# Substitutions in a minibinder against homogentisate 1,2-dioxygenase

A lone tryptophan sits among the strands and charged loops of this site on homogentisate 1,2-dioxygenase from Xanthomonadaceae. Facing it is a two-helix minibinder of 63 residues. All structures and binding outcomes here come from computation, not measurement.

Target sequence: MRLKNLLPAPLLLLAGALNAQSLPVGCDTFSWDVADELAVLRTEPRPIIVSDGSPGSEVRIELGSFRRAILRPQAEVRLAARPGKPMLEDDASGGLLTFRVPEDGRYRVSITTGHWIDVVDNGQVVRSLDFQGRRGCPLVHKIVEYDLPAGRDLQLQFIGGAALESGVAITRVRARK

Starting binder: GLSREEVLELFEGIVQGFQRDLDFILRRFEREGSSEEVFAQDILDAFADFAEDLAALKRKMKA

In silico complex, binder last:
């Protein structure tokens, strides 16, 4: 190793790179194993302009991709379903993204803002199984878990947030042992 | 402006959301073994969310 040769070894200086990958304060208190979610959320998000819900306006999001959803004034959005939470902000933002899952199974939606989200299946809100929020985590605000069916389009509906953008990723929950 | 009925409906929705948050937090602590530190942080976050919702309702009432 470098220490015998009296230079800082690249491997030892990589400890600084490992520290750069350490979880920020506030992201280490999730009661779930969220390592997969946080790994996606550490990547650079690519922009995506959400749909306003009008016919022919669908915008697709792929699983495992961290996107910066550019939202619309909520009043301009034709919602896919009645939201599961009261709409409290007059100047709120929202919008729709369309996705499919490759297999029936358990999935998580992670967002970086205080928006309310619903997954909608043919006009019906899919019941969330659980959710966990961390107001102090700079990587993610909320993770919501669902059992989702394969074989058809689902919509991710944003409402009720003040921010004009929201980071978003959809991930599969790996099977438990 | 909101009518009194609309204010009460929105407030009830806010309370229901807070109650649901607490139900999940208690389940994680009692049945899934979350630590006391995680439990305390979950409670604090739920109260912060509830306070933000009440502040938003207050702003909406003044609009």
């Amino acid at each position: 190793m470098r220490l015998k040769n009296l230079l800082p070894a690249p491997l030892l200086l990589l400890a600084g790179a490992l520290n750069a990958q350490s979880l920020p304060v506030g992201c280490d208190t999730f009661s779930w194993d969220v390592a997969d979610e946080l790994a996606v959320l550490r990547t650079e998000p690519r922009p995506i302009i959400v749909s306003d819900g009008s016919p022919g306006s669908e915008v697709r999001i792929e699983l495992g991709s961290f996107r910066r959803a550019i939202l619309r004034p909520q009043a301009e959005v034709r919602l896919a379903a009645r939201p599961g939470k009261p709409m409290l902000e007059d100047d709120a933002s929202g919008g729709l993204l369309t996705f499919r899952v490759p297999e029936d199974g358990r999935y998580r939606v992670s967002i970086t803002t205080g928006h309310w989200i619903d997954v909608v299946d043919n006009g019906q809100v899919v019941r969330s199984l659980d959710f966990q929020g961390r107001r102090g985590c700079p990587l993610v605000h909320k993770i919501v878990e669902y059992d989702l069916p394969a074989g058809r389009d689902l919509q991710l509906q944003f409402i009720g947030g003040a921010a004009l953008e929201s980071g978003v990723a959809i991930t599969r929950v790996r099977a438990r042992k | 402006g909101l009518s009194r009925e609309e204010v009460l409906e929105l407030f009830e929705g806010i309370v229901q959301g807070f109650q649901r948050d607490l139900d999940f937090i208690l389940r994680r602590f009692e049945r899934e073994g979350s630590s006391e530190e995680v439990f305390a942080q979950d409670i604090l976050d739920a109260f912060a969310d509830f306070a933000e919702d009440l502040a938003a309702l207050k702003r909406k009432m003044k609009a």

Each mutant is made from, and compared with, the working design, meaning the best so far. Target residues are marked as such, and all others belong to the binder.

## S34N

Problem: What happens when a serine in the binder's loop becomes asparagine?

Solution: S34N is predicted to be tolerated, with no gain, so it is not kept. A glancing contact with target S31 becomes a hydrogen bond, while V38 loses its packing against target T29. The effects may cancel.

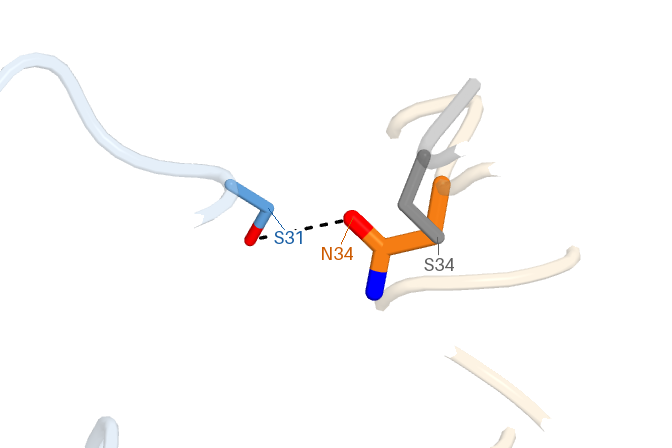
S34N beside target S31, with the old side chain gray, the new one orange and the target blue. Here and below, any dashes link polar atoms that lie close in one sampled model; the text follows the consensus of the predictions, so the two can differ.

## V38I and D49N

Problem: How does helix 2 fare with a larger hydrophobic side chain and one acid fewer?

Solution: The pair is predicted to be damaging and is dropped. Originally V38 rests against target T29 and D49 forms a salt bridge with target R135. The mutant cannot be placed reliably, so contacts cannot show which substitution is responsible.

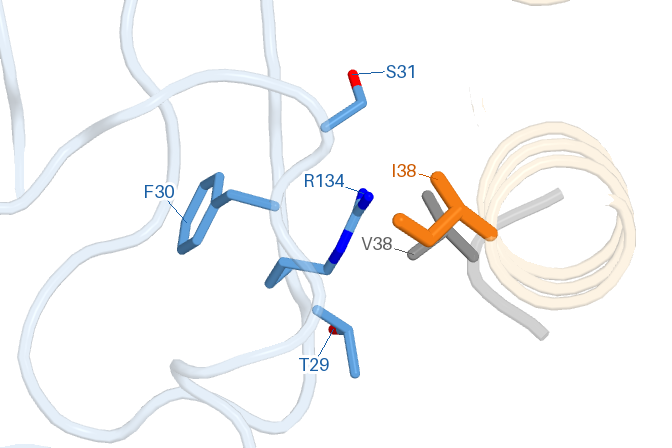
V38I with target T29, F30, S31 and R134.

## I14S

Problem: What does a small, polar serine do in place of this helix 1 isoleucine?

Solution: I14S is predicted to be damaging, so isoleucine stays. I14 lies against target L88, whereas the mutant has no dependable bound arrangement. Losing that hydrophobic contact is a plausible cause.

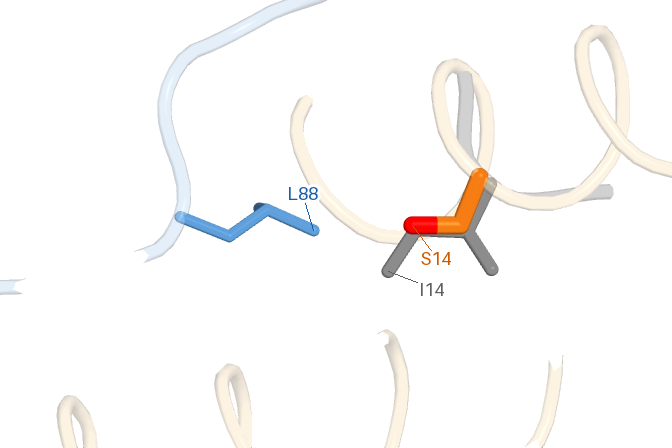
I14S with target L88.

## G17H

Problem: What follows when a helix 1 glycine becomes histidine?

Solution: Predicted to be advantageous, G17H enters the working design. Glycine makes no consistent contact, but histidine reaches target K85, W116 and F131, probably filling empty space. R20 also gains a hydrogen bond to the backbone of target S128.

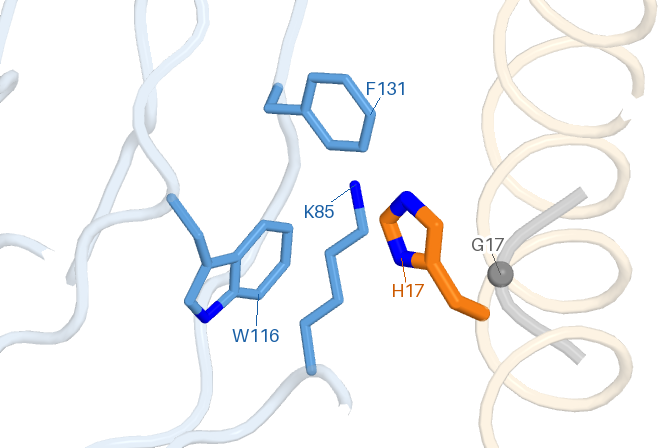
G17H with target K85, W116 and F131.

## E9Q

Problem: Does neutralizing this glutamate early in helix 1 matter?

Solution: E9Q is predicted to be tolerated, leaving the working design unchanged. The salt bridge to target R82 disappears without replacement, which suggests that it contributes little.

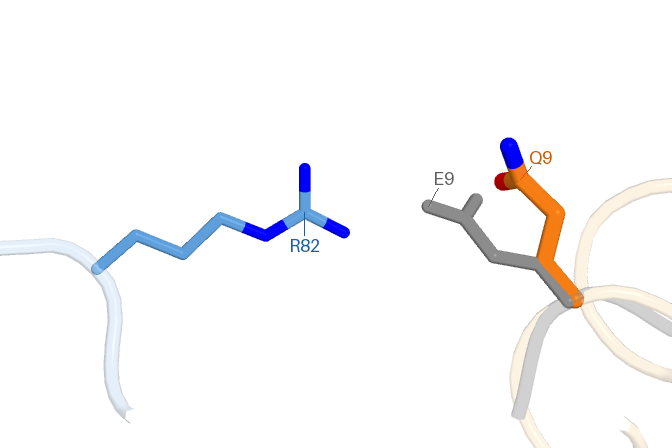
E9Q with target R82.

## A48E

Problem: What comes of adding an acid midway along helix 2?

Solution: The predicted effect is neutral, and A48 remains. Alanine and glutamate both merely graze target R135. A nearby opposite charge does not guarantee a salt bridge.

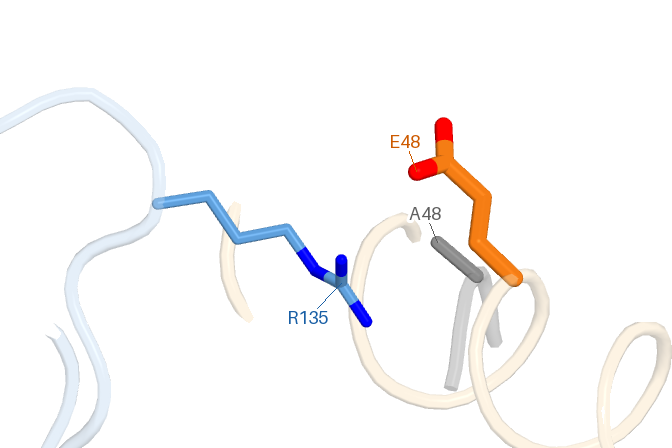
A48E with target R135.

## D45E

Problem: What difference does one extra methylene make to this helix 2 acid?

Solution: D45E is predicted to be strongly advantageous and is carried forward. Aspartate simply leans on target R135. Glutamate lies along target G133, R134 and R135, forming a salt bridge and backbone-mediated hydrogen bonds with that last arginine.

Nearby, V38 gains packing against target F30 and S31, and Q41 against target R134. The added reach appears to help seat this stretch of helix.

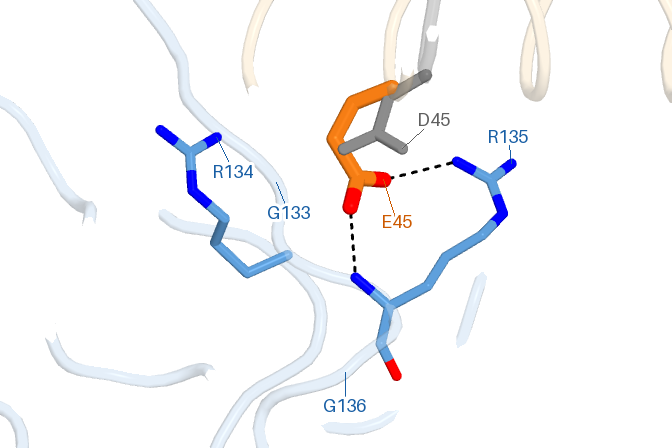
D45E with target G133, R134, R135 and G136.

## E45Y

Problem: How does tyrosine compare at the same position?

Solution: It is predicted to be tolerated, and E45 stays. Tyrosine gives up the polar bonds to target R135 but still covers target G133 to R135, adding packing against target F131 and H141 and a hydrogen bond to the latter.

Elsewhere, D49 switches its salt bridge from target R135 to target K85, and Q41 meets target T29, while H17 loses target F131 and V38 loses target F30. Gains and losses seem to balance.

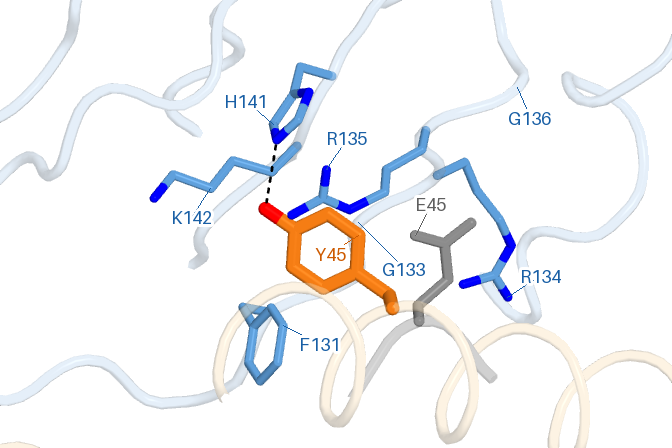
E45Y with target residues including F131, R134, R135 and H141.

## I14V and S34N

Problem: What if a shorter hydrophobic residue in helix 1 accompanies the loop asparagine?

Solution: Together they are predicted to be tolerated, and neither is adopted. Valine preserves the packing against target L88, which may be why it suffices. N34 sits more fully against target S31, V38 loses target F30, and E32 no longer lies near the like-charged target D130.

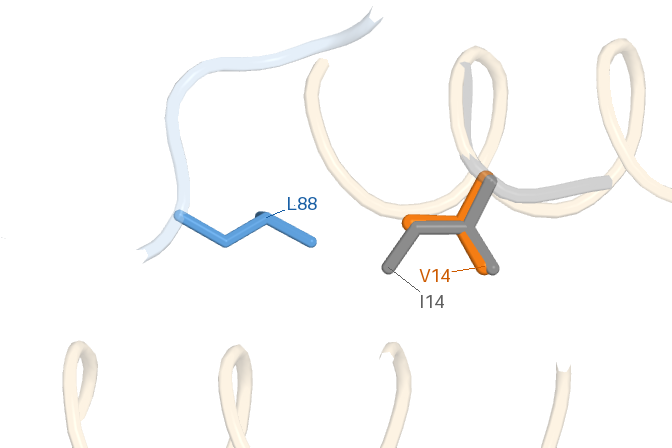
I14V with target L88.

## D42L

Problem: What results from exchanging this helix 2 aspartate for leucine?

Solution: D42L is predicted to be severely damaging and is discarded. Aspartate pairs with target R134, and the mutant yields no trustworthy complex. Leucine cannot form that salt bridge, which likely serves as an anchor.

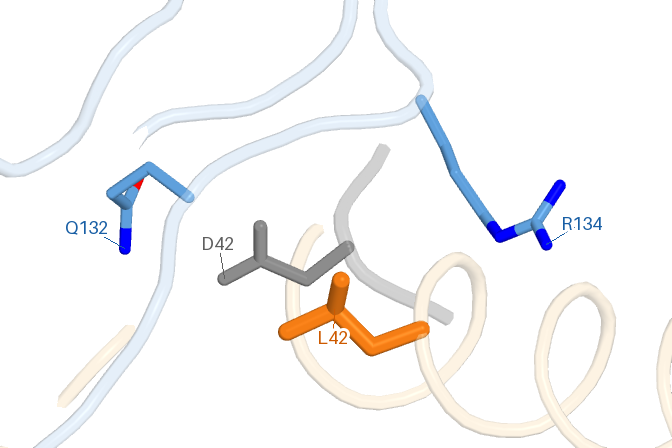
D42L with target Q132 and R134.

## E37D

Problem: Does shortening an acid near the start of helix 2 change anything?

Solution: The substitution is predicted to be tolerated but is not kept. Glutamate only brushes target T29 and aspartate has no lasting contact, so there seems little to lose.

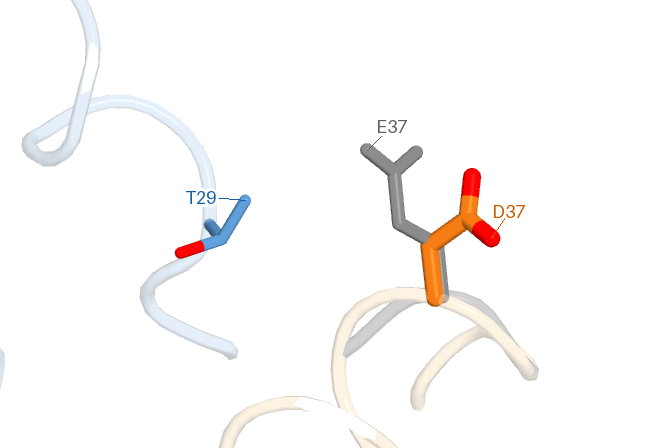
E37D with target T29.

## E52D

Problem: What about the same shortening farther along helix 2?

Solution: E52D is also predicted to be tolerated, and E52 remains. Either acid forms a salt bridge with target R135, so length appears flexible here. E45 loses its backbone hydrogen bond to that arginine, and L57 its packing against target L88, without evident cost.

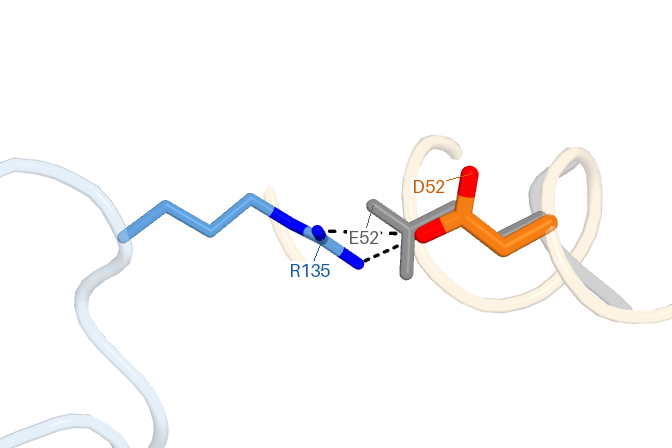
E52D with target R135.

## H17M

Problem: How does flexible methionine compare with the histidine in helix 1?

Solution: H17M is predicted to be tolerated, with histidine retained. Methionine trades target K85 and F131 for target P86 while still touching target W116. Occupying the space beside the tryptophan may matter more than having a ring.

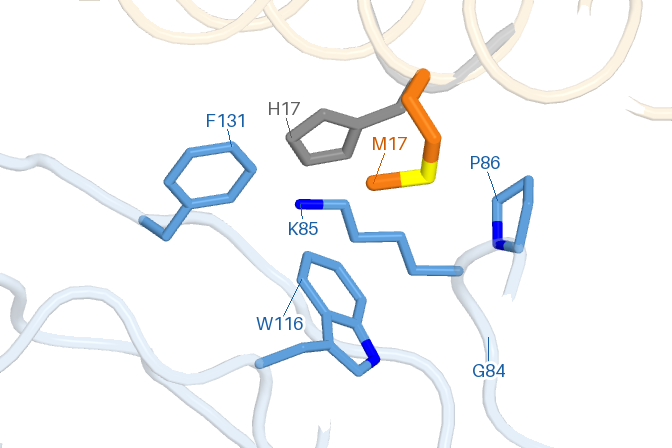
H17M with target G84, K85, P86, W116 and F131.

## R20D and D53V

Problem: What happens when a charge is reversed in helix 1 and another removed in helix 2?

Solution: This mutant is predicted to be highly damaging and is set aside. R20 lies against target R127, despite their like charges, and hydrogen-bonds to target S128, whereas D20 holds no stable contact.

V53 loses the aspartate's salt bridge to target K85 and most of its contact with target L88. D49 picks up target K85, apparently without making up the difference. Neither substitution can be blamed alone.

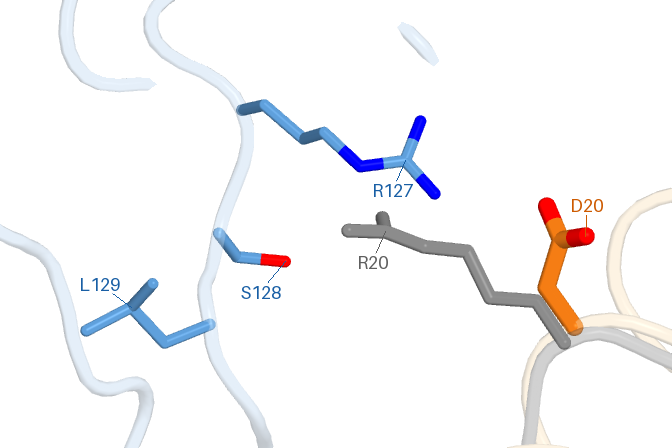
R20D with target R127, S128 and L129.

## I14T and L57Q

Problem: What if one hydrophobic residue in each helix turns polar?

Solution: Predicted to be strongly damaging, the pair is rejected. I14 and L57 both press against target L88. Their replacements scarcely reach it, with T14 also skimming target P86. Lost hydrophobic cover probably explains the result, though each substitution's share is unknown.

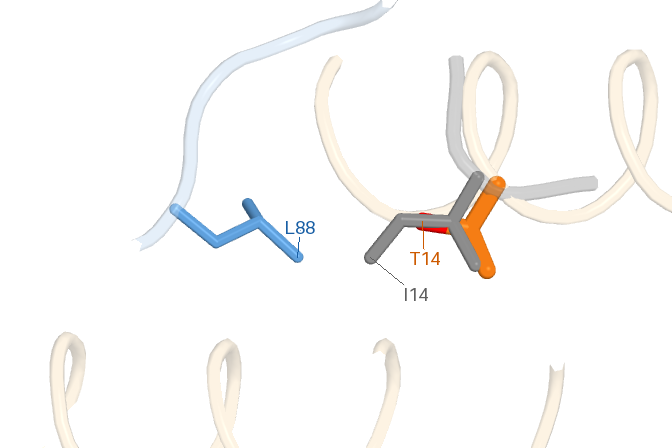
I14T with target L88.

## F47Y

Problem: What does adding a hydroxyl to this helix 2 ring do?

Solution: F47Y is predicted to be tolerated, and phenylalanine stays. Neither ring engages the target consistently, which fits the neutral outcome.

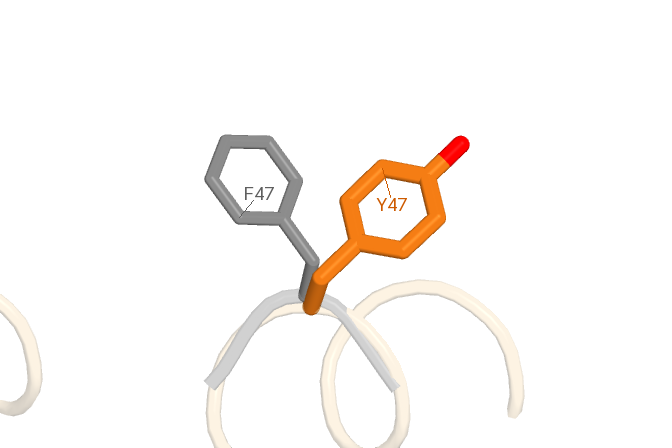
F47Y, with no target residue near enough to draw.

## E45L

Problem: How does leucine fare in place of this helix 2 glutamate?

Solution: E45L is predicted to be severely damaging, so E45 is retained. Only packing against target R135 survives at this position. V38 also loses target F30 and S31, and Q41 loses target R134.

Since glutamate and tyrosine both outperform aspartate and leucine, the position seems to need reach combined with a polar tip, rather than charge alone.

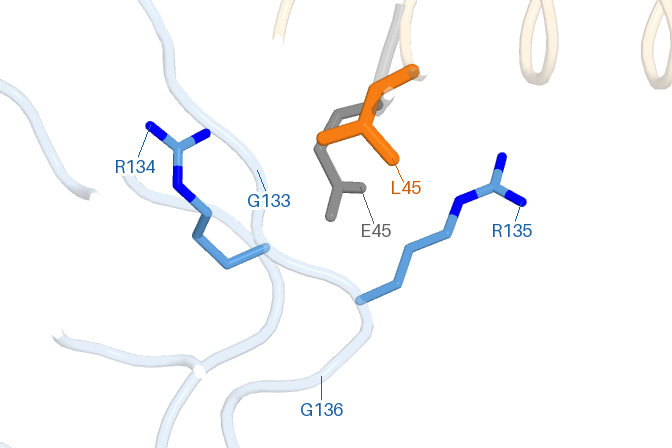
E45L with target G133, R134, R135 and G136.

## D21A and E37K

Problem: What comes of trimming a helix 1 acid to alanine while reversing a charge in helix 2?

Solution: The combination is predicted to be advantageous, and both join the working design. A21 keeps the aspartate's contact with target F131, while K37 settles against target T29, which glutamate only brushes. E32 is also no longer close to target D130.

Removing a charge beside an aromatic ring may help, as may the lysine's packing, but neither substitution is tested alone.

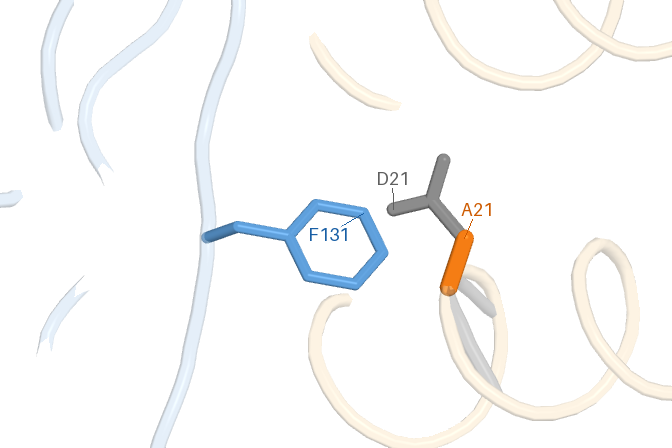
D21A with target F131.

## The design with G17H, D21A, E37K and D45E

The best design overall carries these four substitutions. Together they are predicted to be strongly advantageous over the start, and the interface is modelled with confidence.

Final binder: GLSREEVLELFEGIVQHFQRALDFILRRFEREGSSEKVFAQDILEAFADFAEDLAALKRKMKA

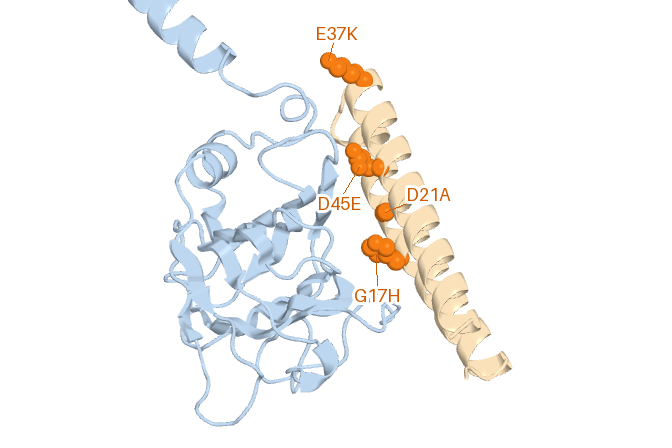
The final complex, with the target pale blue, the binder pale orange and side chains that differ from the start as orange spheres.

## What this target wants

The predictions favor a long, polar-tipped side chain at binder position 45, glutamate or tyrosine, lying along target G133 to R135, with an acid at 42 to meet target R134. They also favor histidine or methionine at 17 beside target W116, and hydrophobic cover for target L88 from isoleucine or valine at 14, probably aided by L57.

Evidence from paired substitutions supports A21 with K37, and retaining R20 with D53 and V38 with D49. F24, R27 and R28 engage the strand around target D130 in the model, but their importance is untested. Positions 9, 34, 47, 48 and 52 accept the alternatives tried.

The predictions argue against leucine at 42 or 45, aspartate at 45, glycine at 17, and polar replacements for the hydrophobic residues around target L88.